Researcher: A histidine sits midway along a strand of our target, a fluoroacetyl-CoA-specific thioesterase-like domain-containing protein from the Terrabacteria group. A 91-residue minibinder is modelled against that strand.

The target sequence is: MTDIDGIEPGLAGSVAHTVTSDDTAIALGSGDVPVLATPRAVALVEEAACTALIGHLDPDHTTVGVHIELDHLLPTQVGGEVTAAATLEQVDGRKLTFVVSVREDGKEVARGRHRRVVVARERFAG

The starting binder is: SKKNRKRARELMKELAGAPLSDYRAIIKKVEKLLKELGPEDEDERDMLKDMLKFMKEMIANADDPNPFLSRVVMFALPGDTEAYWVHLGYF

Modelled complex:
């Protein structure tokens, strides 16, 4: 498959999330501090990228994440509200490159890039 | 190819477990494999280039510690059930 109709740069998605005690570095084992864990921020930006693609893929296709690079710049306390955002920057065949961020109160608390690849769903059927 | 996919996966696994002091040796292995890839190995090529960029950035910034920066980098091949993570920092 050489063309991906309906997927073009500028597609965007976002996910709002309130940080809970289950989202902390302590809870996830990524650190010993009670603030939003970087692995959770990664999950949020990946979800935002998937949200950007809703309604733009053939039913027989999905995407899989193949790369993420996320810099986590500021802590977010339990109870803090963050918004993860992903914007499609580049389409290269089946490869979709997103610019991603997480913001709290207008401040960028994390930023990075994320690549997904469009694949046939049958690739994952049992 | 299946051979080159396995070779790429083993290098990815090696990077994930490696200290910064090993990165120059891993770079040489990655560069060698990149020269040996064929046209059918585009996914492997993409992943290996991501790994090179990451390792070169880490070497270039080795003398500039940032104890408050946390960073995650993930590498995976399309269709694999495994992904490999490098997690740096405190969060």
């Amino acid at each position: 498959m050489t063309d991906i109709d309906g997927i073009e740069p500028g597609l965007a998605g976002s996910v709002a999330h309130t940080v809970t005690s289950d989202d902390t570095a302590i809870a996830l084992g990524s650190g010993d501090v009670p603030v939003l864990a970087t692995p959770r921020a990664v999950a949020l930006v990946e979800e935002a990228a998937c949200t950007a693609l809703i309604g733009h893929l053939d039913p027989d296709h999905t995407t899989v994440g193949v790369h993420i690079e996320l810099d986590h710049l500021l802590p977010t306390q339990v109870g803090g509200e963050v918004t993860a955002a992903a914007t499609l920057e580049q389409v290269d065949g089946r490869k979709l490159t997103f610019v991603v961020s997480v913001r709290e109160d207008g401040k960028e608390v994390a930023r990075g890039r994320h690549r997904r690849v469009v694949v046939a769903r049958e690739r994952f059927a049992g | 190819s299946k051979k080159n996919r396995k070779r790429a996966r083993e290098l990815m696994k090696e990077l994930a477990g490696a200290p910064l002091s090993d990165y120059r040796a891993i770079i040489k292995k990655v560069e060698k494999l990149l020269k040996e890839l064929g046209p059918e190995d585009e996914d492997e090529r993409d992943m290996l280039k991501d790994m090179l960029k990451f390792m070169k950035e880490m070497i270039a910034n080795a003398d500039d510690p940032n104890p408050f920066l946390s960073r995650v980098v993930m590498f995976a091949l399309p269709g694999d059930t495994e992904a490999y993570w490098v997690h740096l920092g405190y969060f």

How do they meet?

Modeller: That histidine is target H67. The binder's first strand pairs with the target backbone from V66 to H72, while its third helix forms salt bridges with target E69, K95 and R115. Every structure and binding effect here is a prediction, untested by any assay.

Researcher: What happens with K53Y in the third helix, plus M74W and A76I in the first strand?

Modeller: Predicted affinity falls. Binder Y53 loses the salt bridge to target E69. Binder W74 adds contacts with target G65 and H114, and I76 keeps alanine's contacts. The lost charge pair may matter, but no mutation is isolated.

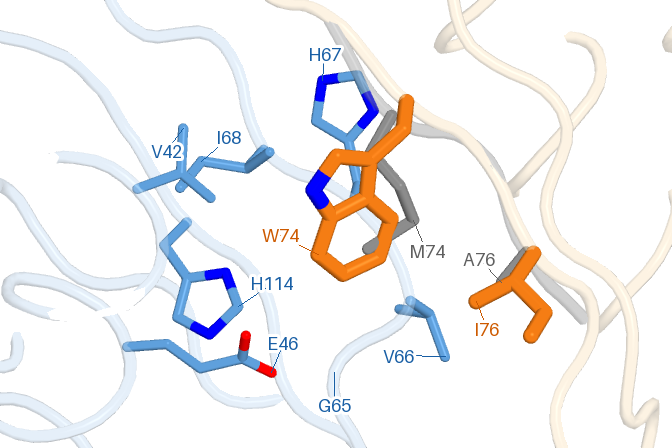
M74W and A76I near target V66, H67 and H114, with old side chains gray, new ones orange and target residues blue. In every panel, a dashed line is a polar contact in that particular model; the text goes by what most predictions agree on, which may be fewer bonds.

Researcher: What about F68P, just before the first strand, with V72M within it?

Modeller: This mutant is predicted to bind far more tightly and becomes the current lead. Binder F68 only grazes target H72 and L73, whereas proline rests against target D71. Binder M72 keeps valine's contacts with target T38 and V42 and also reaches P39. Proline may steady the strand's entrance while the longer side chain fills space against the target helix.

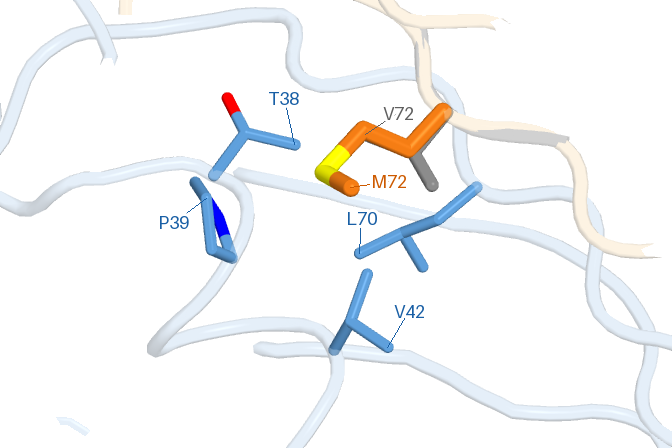
V72M beside target T38, P39, V42 and L70.

Researcher: And D46A in the third helix, with F75D and L77F around the first strand's end?

Modeller: Predicted affinity falls sharply, and no reliable pose emerges. In the current lead, D46 pairs with target K95, F75 lies against target H67, and L77 skims target V66. Removing both a salt bridge and an aromatic contact is a plausible cause.

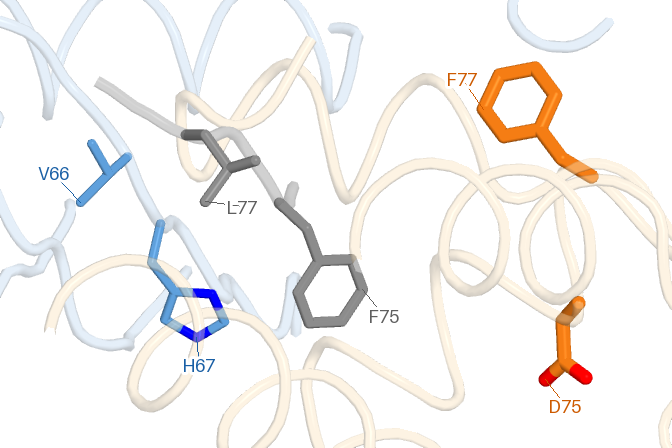
L77F and F75D laid onto the current lead's pose, near target V66 and H67.

Researcher: How do R24K in the second helix and F91Q at the C-terminus fare?

Modeller: Predicted affinity is essentially unchanged, so neither is kept. Binder position 24 has no lasting target contact either way. Binder Q91 gives up the ring's packing against target V33, H72 and P75, but hydrogen-bonds to the target L36 backbone, which may compensate.

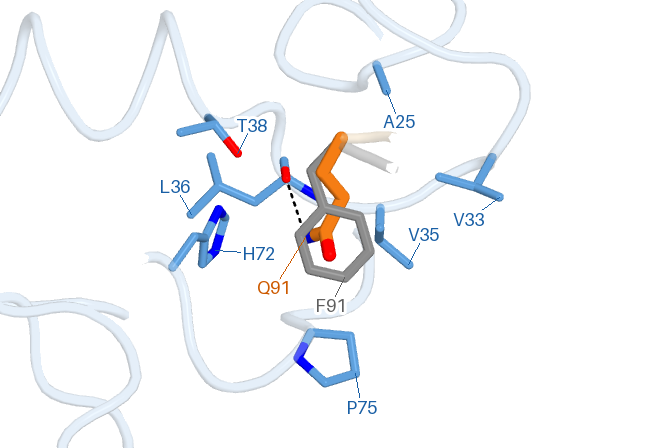
F91Q among target V33, V35, L36, H72 and P75.

Researcher: What of E42D in the third helix, with P68N?

Modeller: That is a poorer predicted binder. Binder D42 retains the salt bridge to target K95, and N68 adds a hydrogen bond to target D71. The contacts don't explain the decline, though losing proline's rigidity might.

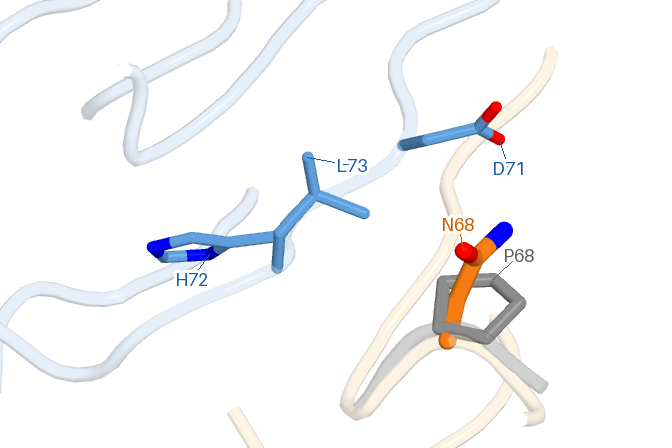
P68N near target D71, H72 and L73.

Researcher: Suppose the first strand takes R71K and the following loop takes P78A?

Modeller: The mutant is predicted to bind far more weakly, with no dependable pose. Binder R71 normally bridges target E69 and D71, while P78 sits against target V66 and V117. Lysine may span two carboxylates less well than arginine, and alanine may loosen the loop.

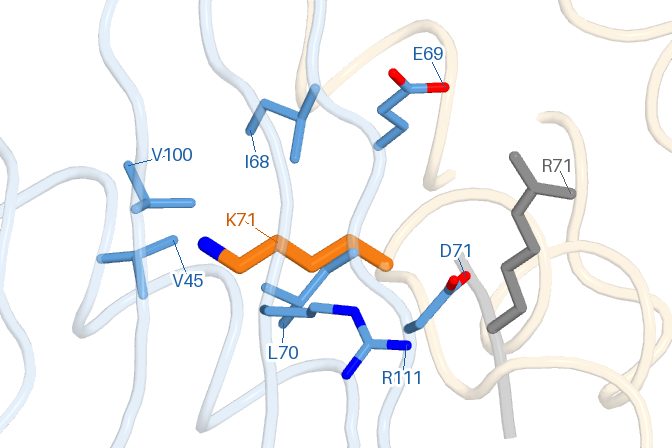
R71K laid onto the current lead's pose, near target E69 and D71.

Researcher: And P78E with Y90W, in the C-terminal loop?

Modeller: Predicted affinity falls. Binder E78 gains a salt bridge to target R123 and touches V119, but leaves target V66. Binder W90, like tyrosine, only brushes the target loop around S30. Proline's shape may be worth more here than a new charge pair.

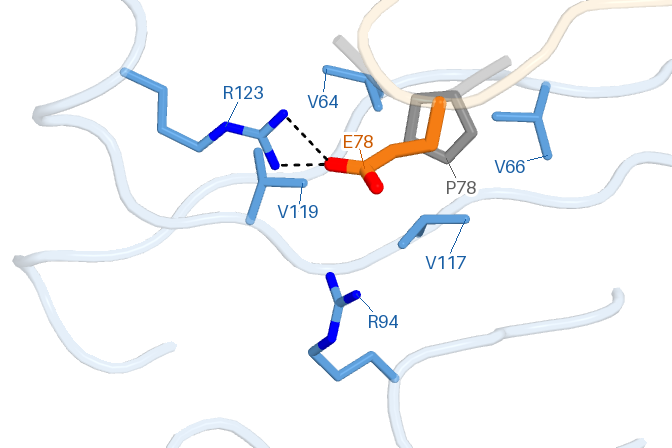
P78E among target V66, V117, V119 and R123.

Researcher: What follows from E57P in the third helix, with F75P and L77R?

Modeller: A far poorer predicted binder, which cannot be placed confidently. Binder E57 no longer faces the like charge of target E69, but the F75 ring that meets target H67 is gone too. Proline lacks a backbone amide hydrogen, so it could disrupt both helix and strand.

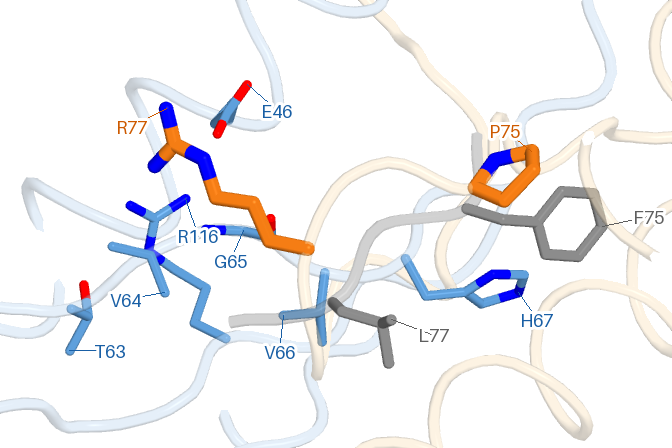
F75P and L77R laid onto the current lead's pose, near target V64, V66 and H67.

Researcher: How about D50G in the third helix, with P78T?

Modeller: Predicted affinity falls steeply. Binder G50 loses the contact with target H67 and the salt bridge to R115, while T78 loses target V66 and V117. Binder R71 also lets go of target E69. Glycine may destabilize the helix just as the loop loses its anchor.

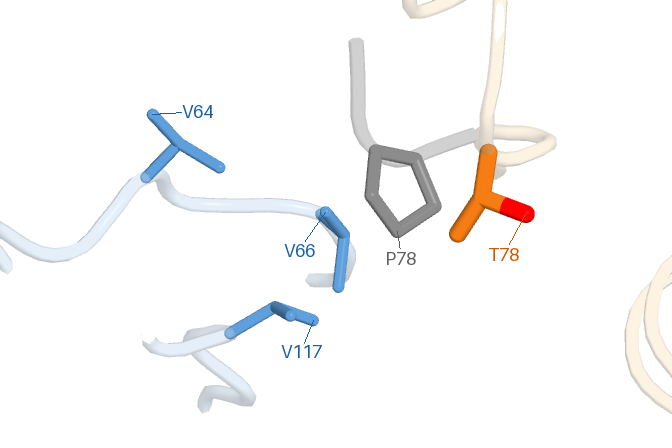
P78T near target V64, V66 and V117.

Researcher: What does V73M in the first strand do alongside F91Q?

Modeller: The pair is predicted to bind more weakly. Binder M73 touches target E69 as valine does, but binder R71 loses its salt bridge to that glutamate. Binder Q91 behaves as in the earlier, neutral mutant, which points to the longer side chain at 73.

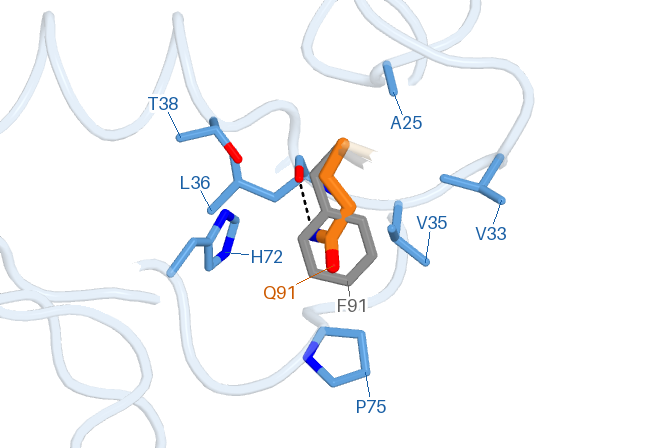
F91Q beside target V35, L36 and T38.

Researcher: And P68V with S70E and M74E, both in the first strand?

Modeller: This mutant is a much poorer predicted binder. Binder E74 stops packing against target V66 and H67 and brings its charge near target E46. Binder V68 and E70 add contacts with target L73 and T38 respectively, but binder H87 and F91 lose target S30. Charge repulsion at a largely hydrophobic spot probably contributes.

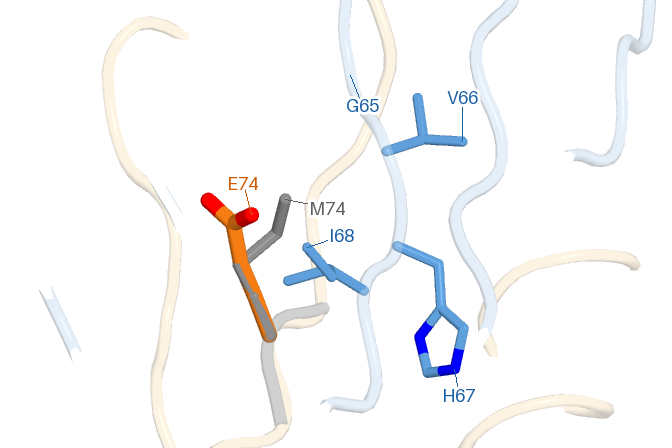
M74E beside target G65, V66, H67 and I68.

Researcher: What about D46E and S70T?

Modeller: Predicted affinity falls. Binder E46 pairs with target R115 as well as K95, and binder T70 keeps serine's hydrogen bond to target T38 while adding packing there. These added contacts leave the result unexplained.

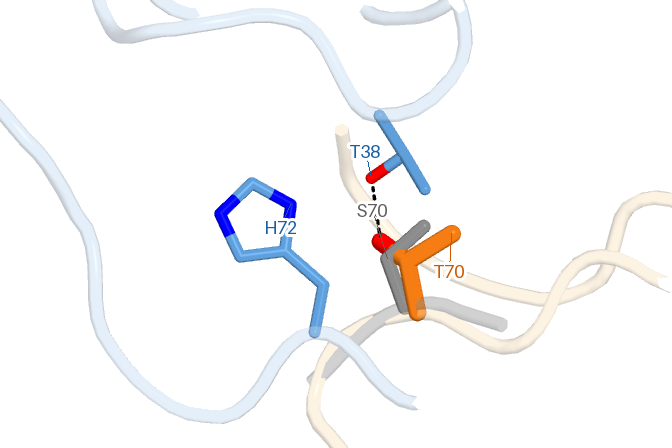
S70T near target T38 and H72.

Researcher: How does the C-terminus respond to Y90N and F91T?

Modeller: Predicted affinity rises, and both mutations join the current lead. Binder N90 replaces tyrosine's glancing contacts with hydrogen bonds to the backbone and side chain of target D32. Binder T91 trades aromatic packing for hydrogen bonds to target T38 and H72. A small polar residue seems to suit the target's D32 loop, although either mutation could be responsible.

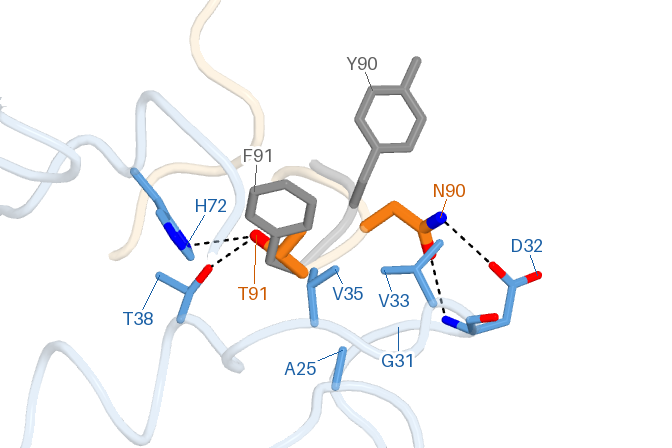
F91T and Y90N among target D32, V33, T38 and H72.

Researcher: What if the third helix carries D43L, D46E and E57K?

Modeller: It is predicted to bind more weakly. Binder L43 loses a salt bridge to target R94, while E46 adds one to target R115. Binder K57 turns repulsion into pairing with target E69 and D71, yet binder K53 and R71 both lose E69. The new lysine may simply compete with existing partners.

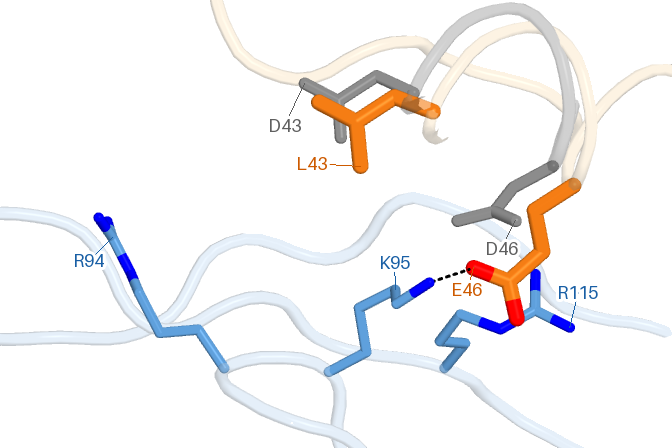
D46E and D43L near target R94, K95 and R115.

Researcher: And L69T in the first strand, with H87Q in the second?

Modeller: The result is a poorer predicted binder. Binder L69 lies against target H72, L73, L74 and P75; threonine exchanges that packing for a hydrogen bond to the L73 backbone. Binder Q87 similarly swaps packing for a hydrogen bond at target S30. The lost hydrophobic contact may outweigh both bonds.

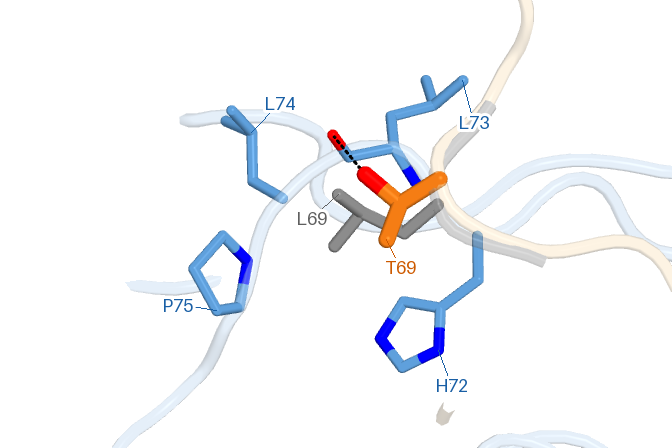
L69T beside target H72, L73, L74 and P75.

Researcher: What comes of D50L with M72K?

Modeller: Predicted affinity holds about level, and the current lead stays. Binder L50 still touches target H67, without the salt bridge to R115. Binder K72 preserves methionine's contacts with target T38, P39 and V42, presumably through its long aliphatic stem.

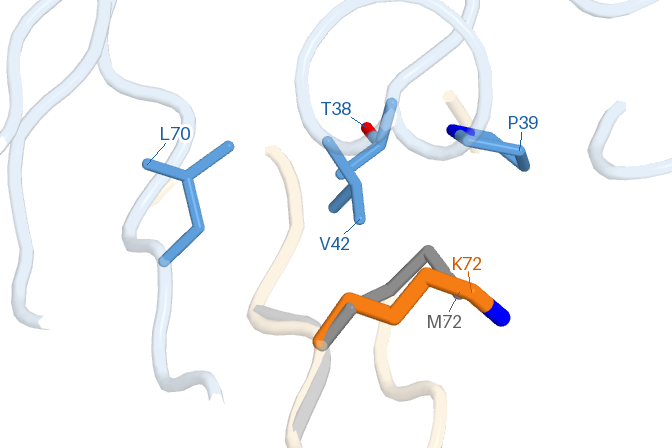
M72K beside target T38, P39, V42 and L70.

Researcher: How about M12A in the first helix, L88V in the second strand, and T91F?

Modeller: This mutant is predicted to bind more tightly and becomes the current lead. Binder F91 gives up threonine's side-chain hydrogen bonds and regains target V33, V35, H72 and P75, now with binder N90 alongside. That packing is a plausible cause. Binder positions 12 and 88 make no stable target contact before or after, but could act through the fold.

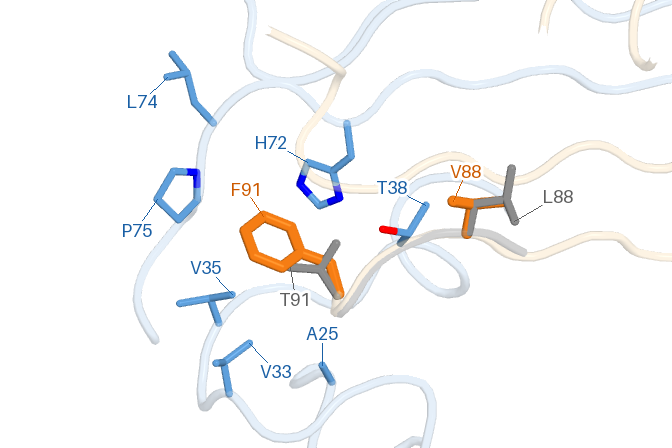
T91F and L88V, shown with target V33, V35, H72 and P75.

Researcher: And D50L with L69F?

Modeller: There is no appreciable change in predicted affinity, so neither is kept. Binder F69 meets target L73 and L74 just as leucine does. Binder L50 again keeps target H67 and loses R115, suggesting that this salt bridge is dispensable.

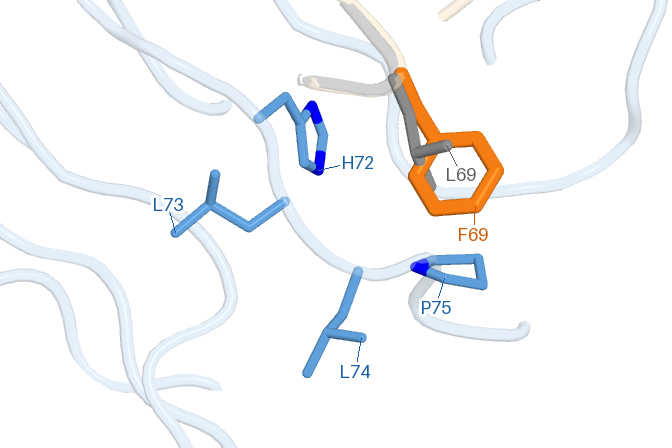
L69F near target H72, L73, L74 and P75.

Researcher: What do V73I and M74Q do?

Modeller: Predicted affinity falls. Binder I73 keeps valine's contact with target E69. Binder Q74 gains hydrogen bonding with target H67 but no longer packs against V66 and I68, which may prefer a nonpolar neighbour.

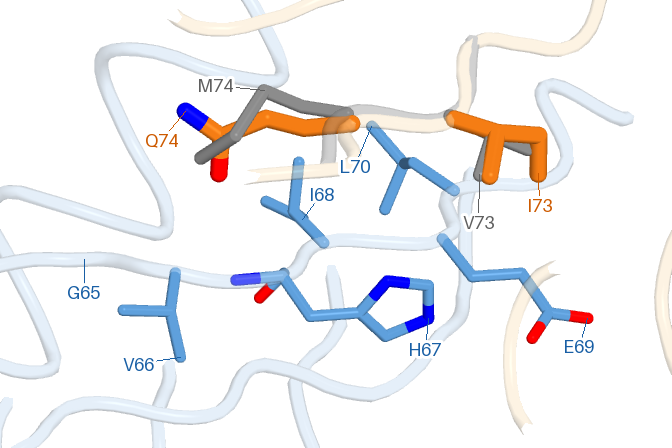
M74Q and V73I along target V66, H67, I68 and E69.

Researcher: Which design ranks highest overall?

Modeller: The one carrying M12A, F68P, V72M, L88V and Y90N, with F91 restored. It is predicted to bind far more tightly than the start, with a confidently modelled interface.

Its sequence is: SKKNRKRARELAKELAGAPLSDYRAIIKKVEKLLKELGPEDEDERDMLKDMLKFMKEMIANADDPNPPLSRMVMFALPGDTEAYWVHVGNF

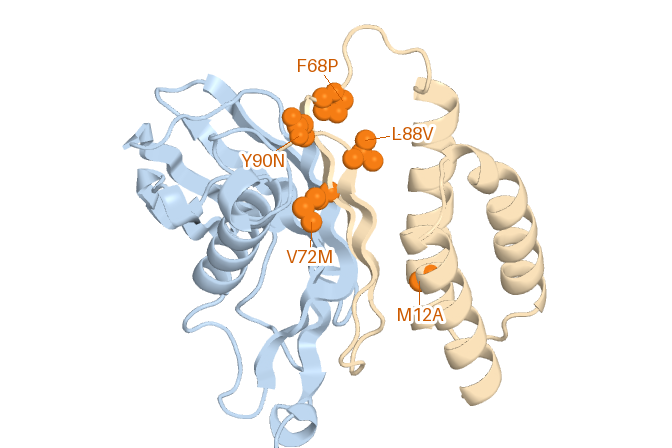
The final complex, with the target pale blue, the binder pale orange and side chains that differ from the start as orange spheres.

Researcher: So what does this target want from a binder?

Modeller: The predictions favor a strand paired with target V66 to H72, flanked by prolines at binder positions 68 and 78. Along it they favor a sizeable hydrophobic residue at 69, arginine at 71 facing target E69 and D71, a long side chain at 72 reaching target P39, compact valine at 73, and methionine and phenylalanine at 74 and 75 around target H67. At the C-terminus they favor N90 hydrogen-bonding to target D32 and F91 against target V33, V35 and P75, though glutamine appears tolerated at 91.

Because the mutations come in groups, these preferences are inferences. The predictions argue against polar or very bulky residues at binder position 74, replacing either flanking proline, putting proline inside the strand, or putting proline or glycine in the third helix. Extra salt bridges bring no predicted gain in the mutants that carry them, so preserving backbone pairing and hydrophobic fit comes first.